Side-chain changes in a minibinder against XerD

The starting design is a helical minibinder of 64 residues, modelled against the bacterial integrase/recombinase XerD. Nothing here has been tested at the bench: the structures and all effects on binding are computed predictions.

Target sequence: MAQAKTLSKTELKRVLDYNAACERHAERNRAMLLLTHWTGMRIGEVVSLRLGDVVDCNGEIRSEIQLTAEQTKGNRARVVFVPVRMRKELKRYVQSAVARHSADFLFRTQKSKQFTSNTATQLLQRIYERCGLQGATSHSGRRSFITELASKGVSVRVLAALSGHRSIATTQRYIDVNDDMLRKAVELI

Starting binder: NWEEMTTEEFFAYARRLFRNNIKKLRRLIAAMRRRLDEMVREGAPEAASYRTFQLLMFAEQQLQ

Predicted complex (target, then binder):
């Protein structure tokens, strides 16, 4: 089937182990991979991140990343909820990253201050292919995120909100879905 | 009508729209978002809503 493969926990571990052992920019790639798997971000959104999107004025990793319409490819601003486990990973990466100012891109290539979406897509594709994961693509992390939370009983209403379809999740029930519910759901990842 | 398609038929349809008529793919995505919102409001079975959500995600993925 042409749909992007979802990864099991064992398969994700294999990807992360391969990356740590074999890839030149292992810490960068780990943070990029995990953002897609543990927050459901699209790879284009990941590479659009600037330091200030992720780190607040006190130097702490934000629990919610505000993406502008320009960052989302779908032309709708949205909030990304960041679980504790991902915040720990981002803290580690930021400490070693070259970004120093709030406007600096968080992820860069060897020769450029920013990835393009295409370059980042190809990077993830190559990493998955080298791990023997047929059908895994830059979309696999987001699909895995949704599939895993669904398997743990998270309702479609909450899944839609976490994936950037907040209006679907709250149209009839703004009262029924709130930030606390979304924060709790994403921590199940 | 995309709701009457099998999953495999829908995937092929969305890929074809991306290759041949991106404007129609965007309109399809907008319609699917509205339909999912309607299903959630009406309390449709979770499995049906989840299937619609998966198809929507696939259609959006084509634009990446």
């Amino acid at each position: 089937m042409a749909q992007a493969k979802t990864l099991s926990k064992t398969e994700l571990k294999r990807v992360l182990d391969y990356n740590a052992a074999c890839e030149r920019h292992a810490e960068r790639n780990r943070a990029m991979l995990l953002l897609t798997h543990w927050t459901g971000m699209r790879i284009g959104e990941v590479v659009s991140l600037r330091l200030g999107d992720v780190v607040d004025c006190n130097g702490e990793i934000r629990s919610e990343i505000q993406l502008t319409a320009e960052q989302t490819k779908g032309n709708r601003a949205r909030v990304v909820f960041v679980p504790v486990r991902m915040r720990k990973e981002l803290k580690r990466y930021v400490q070693s990253a070259v970004a120093r100012h709030s406007a600096d891109f968080l992820f860069r290539t060897q020769k450029s201050k920013q990835f393009t979406s295409n370059t980042a897509t190809q990077l993830l594709q190559r990493i998955y292919e080298r791990c023997g994961l047929q059908g895994a693509t830059s979309h696999s992390g987001r699909r895995s995120f949704i599939t895993e939370l669904a398997s743990k009983g998270v309702s479609v209403r909450v899944l839609a909100a976490l994936s950037g379809h907040r209006s679907i999740a709250t149209t009839q029930r703004y009262i029924d879905v709130n930030d606390d519910m979304l924060r709790k759901a994403v921590e199940l990842i | 009508n995309w709701e009457e398609m099998t999953t495999e038929e829908f995937f092929a349809y969305a890929r074809r729209l991306f290759r041949n008529n991106i404007k129609k793919l965007r309109r399809l995505i907008a319609a699917m978002r509205r339909r999912l919102d309607e299903m959630v409001r009406e309390g449709a079975p979770e499995a049906a809503s989840y299937r619609t959500f998966q198809l929507l995600m696939f259609a959006e993925q084509q634009l990446q």

The binder's third helix makes most of the contacts. Its Y50, F53 and M57 cover a hydrophobic patch formed by target I146, A150, V156, L159 and A160. On either side, binder E46 hydrogen bonds to the backbone of target V156, and binder E60 to target H165. The second helix lies along target R157, I168, T171 and Q172, while the first touches target Q3.

1. Changing E to Y at position 46 and Y to F at position 50 is predicted to weaken binding greatly. In the starting design, binder E46 bonds to the target backbone and Y50 rests on target A150, V156 and L159. The candidate loses a carboxylate and a hydroxyl and has no reliable pose, so either change could be responsible.

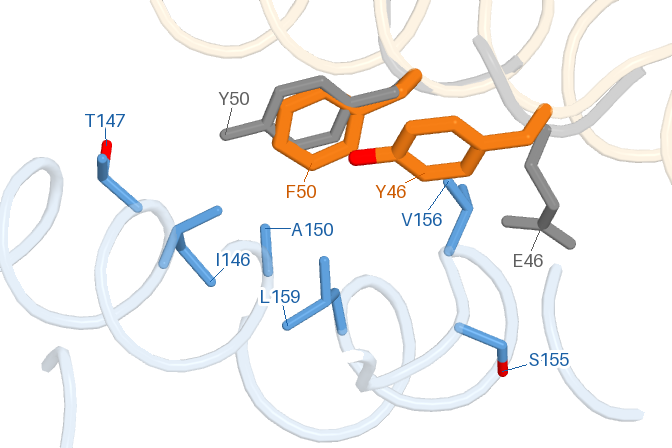
Y to F at position 50 and E to Y at position 46 near target A150, S155, V156 and L159, with old side chains gray, new ones orange and target residues blue. Throughout, dashed lines are the polar contacts of just the one model drawn; the description keeps to bonds found in a majority of the models.

2. With E to L at position 60, computed binding goes down sharply. Leucine cannot make the hydrogen bond that binder E60 forms with target H165. That loss is a likely cause, though the new complex is too uncertain to inspect.

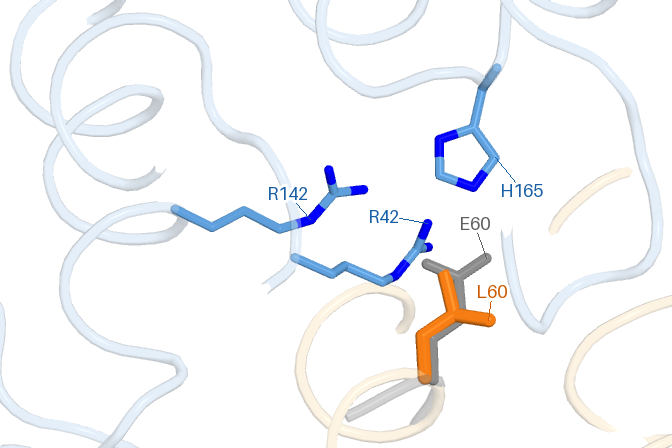
E to L at position 60, with target R42, R142 and H165.

3. This candidate pairs E to L at position 8 with L to T at position 56, and is predicted to bind more weakly. Binder E8, in the first helix, only grazes target M1, as L56 in the third does target H165. Such light contacts do not explain the drop.

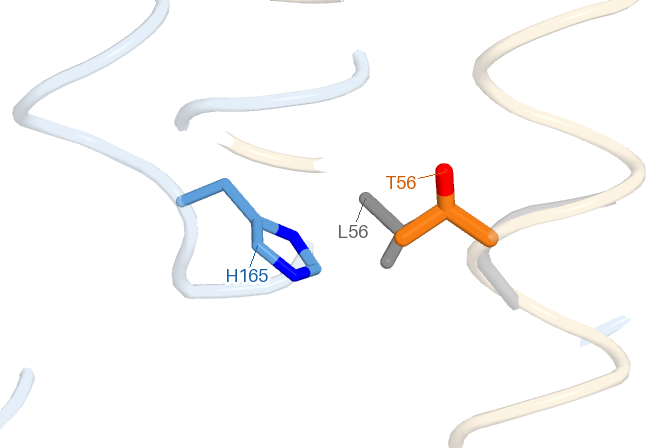
L to T at position 56, beside target H165.

4. D to S at position 37 is predicted to bind far worse. From the second helix, binder D37 hydrogen bonds to target T171. Serine is polar too, but shorter and uncharged, so it may be unable to hold that link. No dependable pose is available to check.

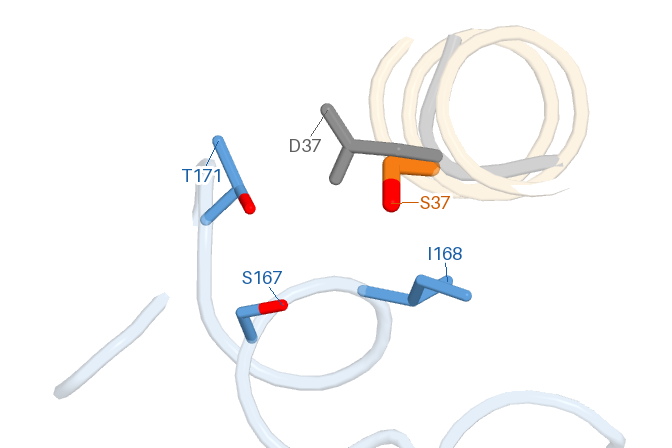
D to S at position 37, with target S167, I168 and T171.

5. Combining E to F at position 46 with Q to S at position 61 sends computed binding steeply down. Phenylalanine's side chain cannot hydrogen bond to the backbone of target V156, and serine has less reach toward target H139, where binder Q61 rests. Either could matter, and the candidate's placement is unresolved.

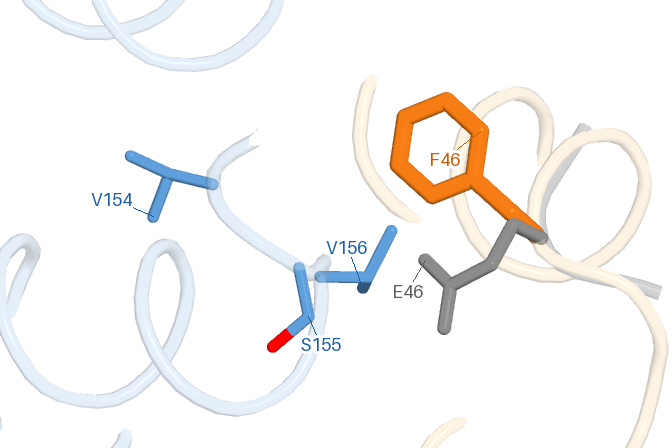
E to F at position 46, with target V154, S155 and V156.

6. Q to K at position 61 is predicted to weaken binding severely. The glutamine lies against target H139, with target R143 nearby. The lysine cannot be placed reliably, but repulsion from that arginine is a reasonable inference.

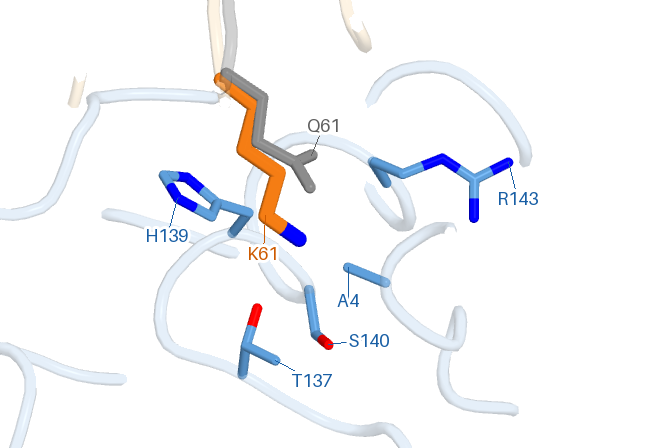
Q to K at position 61, near target H139, S140 and R143.

7. After R to Y at position 41, the design is predicted to bind worse. Binder R41 leans on target Q172 from the second helix. A rigid ring replaces a flexible, charged chain, but without a settled pose the cause stays unclear.

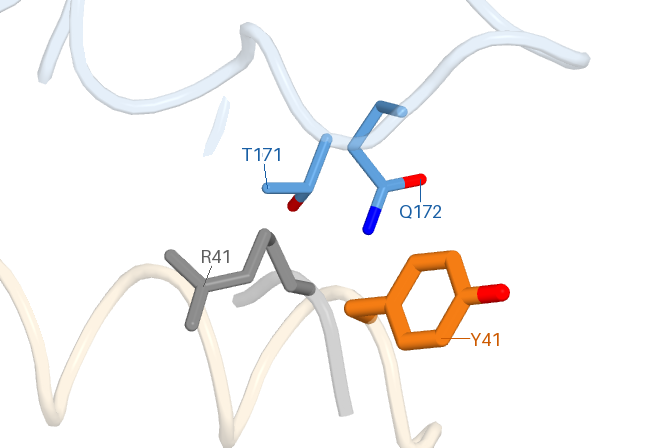
R to Y at position 41, with target T171 and Q172.

8. Together, E to Y at position 46 and E to L at position 60 are predicted to bind much more weakly. Both glutamates flanking the hydrophobic patch are gone, and with them the groups that bond to target V156 and H165. The result agrees with candidate 2, where the leucine alone is costly.

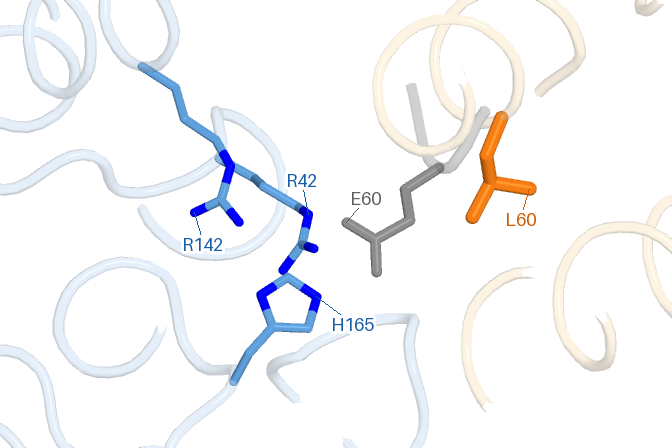
E to L at position 60, near target R42, R142 and H165.

9. Q to E at position 61 is predicted to strengthen binding. The glutamate keeps the contact with target H139 and adds a salt bridge to target R143, which also gains hydrogen bonds with binder Q54. Since glutamine and glutamate are nearly the same shape, charge is the likely reason, which also fits the lysine result. This becomes the best design so far.

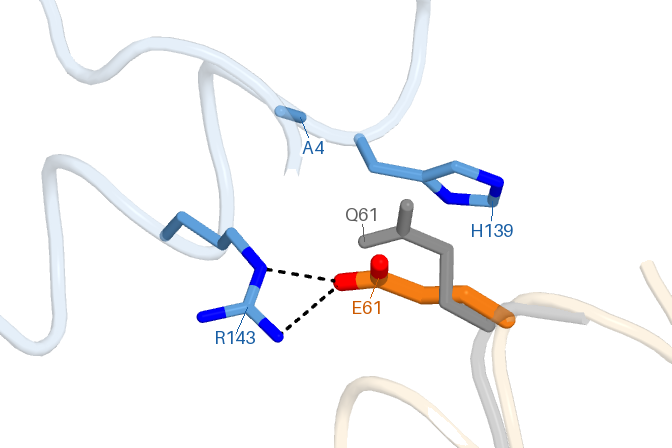
Q to E at position 61, with target A4, H139 and R143.

10. On that background, Y to V at position 50 plus M to Y at position 57 brings computed binding far down. Binder Y50 covers target A150, V156 and L159, while M57 fits against target R143 and I146. Valine may leave a gap, or the new tyrosine may crowd its site; there is no trustworthy pose to decide between them.

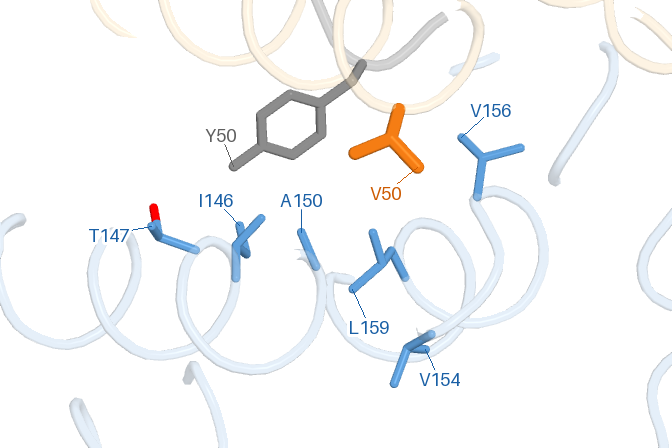
Y to V at position 50, facing target A150, V156 and L159.

11. F to W at position 53 is predicted to bind much worse than the best design so far. Binder F53 nestles among target I146, L159 and A160. The larger indole probably does not fit there, although the modelling yields no clear complex to show it.

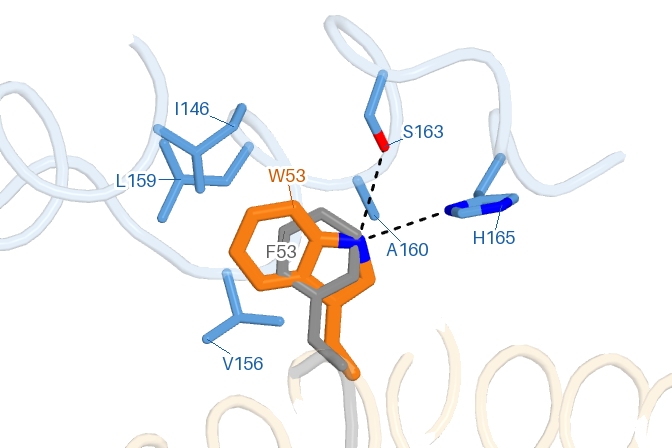
F to W at position 53, among target I146, L159, A160 and H165.

12. Computed binding goes up with Q to D at position 64, and the change is kept. The binder's last residue touches target H139 before and after, and elsewhere binder R41 picks up a contact with target Y174. The added negative charge plausibly suits nearby target R42.

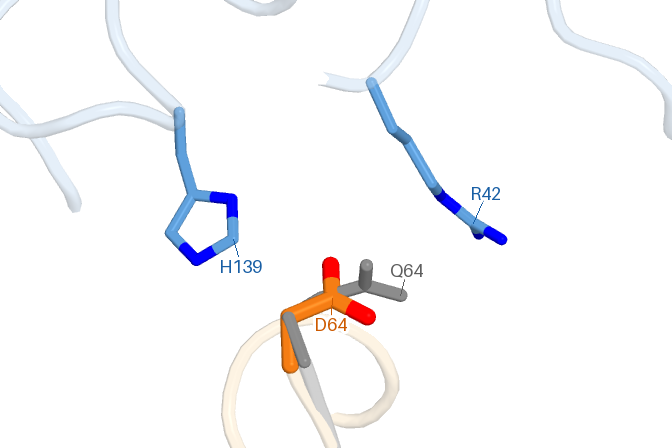
Q to D at position 64, with target R42 and H139.

13. With V to L at position 40 and F to L at position 53, the candidate is predicted to bind more tightly. Binder L40 keeps valine's contact with target R157 and also reaches target V156. Binder L53 gives up target I146 but stays against L159, A160 and H165. The pair may fit the surface more snugly, though neither change can be credited alone. Both are carried forward.

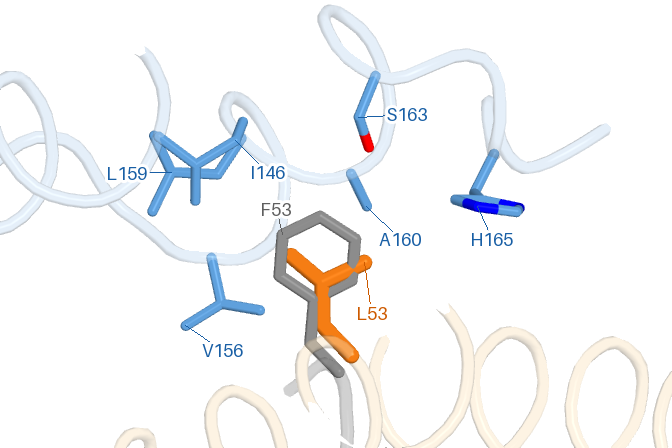
F to L at position 53, with target I146, L159, A160 and H165.

14. D to V at position 37 is predicted to weaken binding by a wide margin. In the best design so far, binder D37 hydrogen bonds to target S167. Valine instead rests on target I168, as binder R33 now does too. Taken with the serine result, this suggests that neither nonpolar contact nor a small hydroxyl replaces the carboxylate.

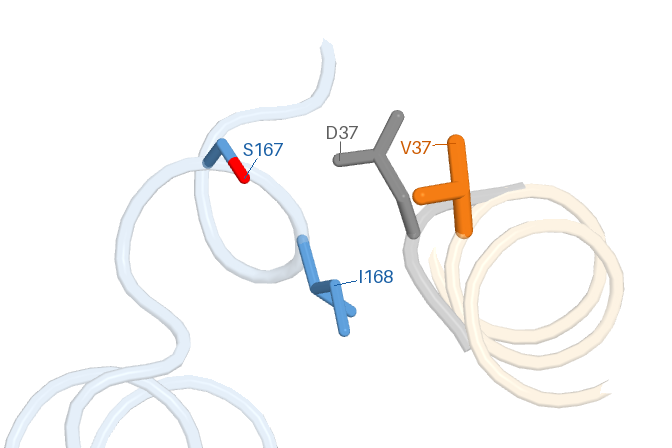
D to V at position 37, beside target S167 and I168.

15. R to V at position 41 leaves computed binding about level. The contact moves from target Y174 to target R173, apparently an even trade, and the binder keeps its arginine.

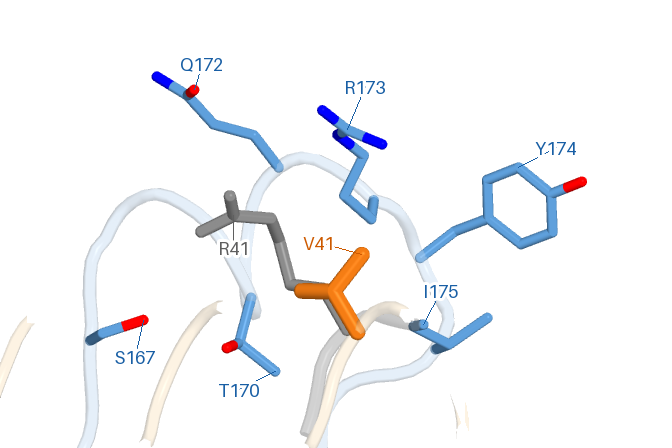
R to V at position 41, near target Q172, R173 and Y174.

16. The candidate with L to V at position 53 is predicted to bind more weakly. Leucine sits against target L159, A160 and H165, whereas valine only brushes target V156 and H165. It seems too short for the site, and a new hydrogen bond from binder R33 to the backbone of target G164 does not compensate.

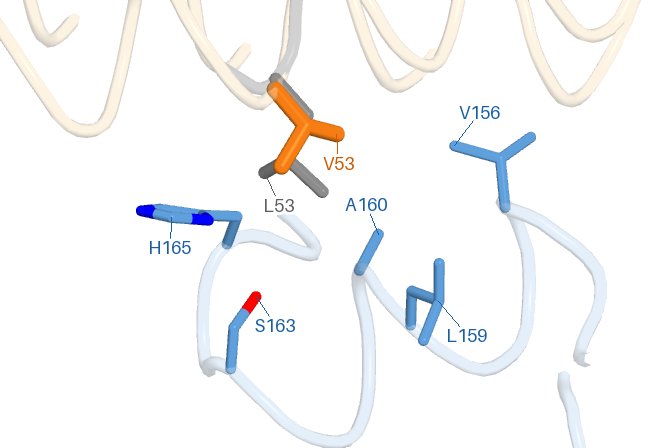
L to V at position 53, with target V156, L159, A160 and H165.

17. E to R at position 42 is predicted to bind about as well as the best design so far. Neither side chain keeps a lasting contact with the target from this spot on the second helix, which probably explains why reversing the charge matters so little. The change is not kept.

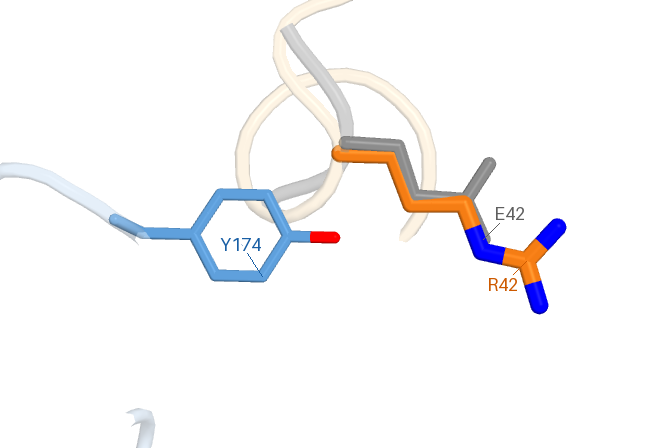
E to R at position 42, with target Y174.

The best design overall is candidate 13, which carries L40, L53, E61 and D64 and is predicted to bind far better than the start.

Its sequence: NWEEMTTEEFFAYARRLFRNNIKKLRRLIAAMRRRLDEMLREGAPEAASYRTLQLLMFAEEQLD

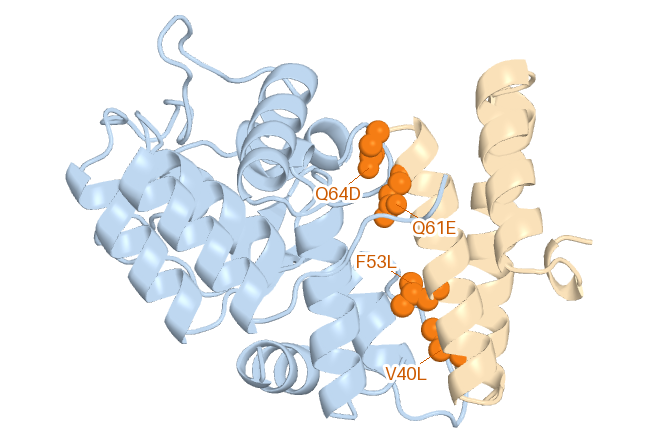
The whole final complex, with the target pale blue, the binder pale orange and side chains that differ from the start as orange spheres.

The predictions favor a hydrophobic center with acidic residues around it. Binder L40, Y50, L53 and M57 cover the target surface around I146, V156, L159 and A160. Size appears critical at position 53: leucine serves well alongside L40 and phenylalanine is workable, but tryptophan looks too large and valine too small.

At the binder's C-terminal end, the predictions favor negative charge. In the final model, E61 forms a salt bridge with target R143, E60 and D64 both pair with target R42, and E60 also hydrogen bonds to target H165. Elsewhere, binder D37 bonds to target S167 and binder E46 to the backbone of target V156.

Avoid lysine at binder position 61, tyrosine at 41, and loss of the carboxylates at 37 or 60. Keeping binder E46, Y50 and M57 is prudent, though the evidence comes only from paired changes. Valine at binder position 41 and arginine at 42 make little predicted difference.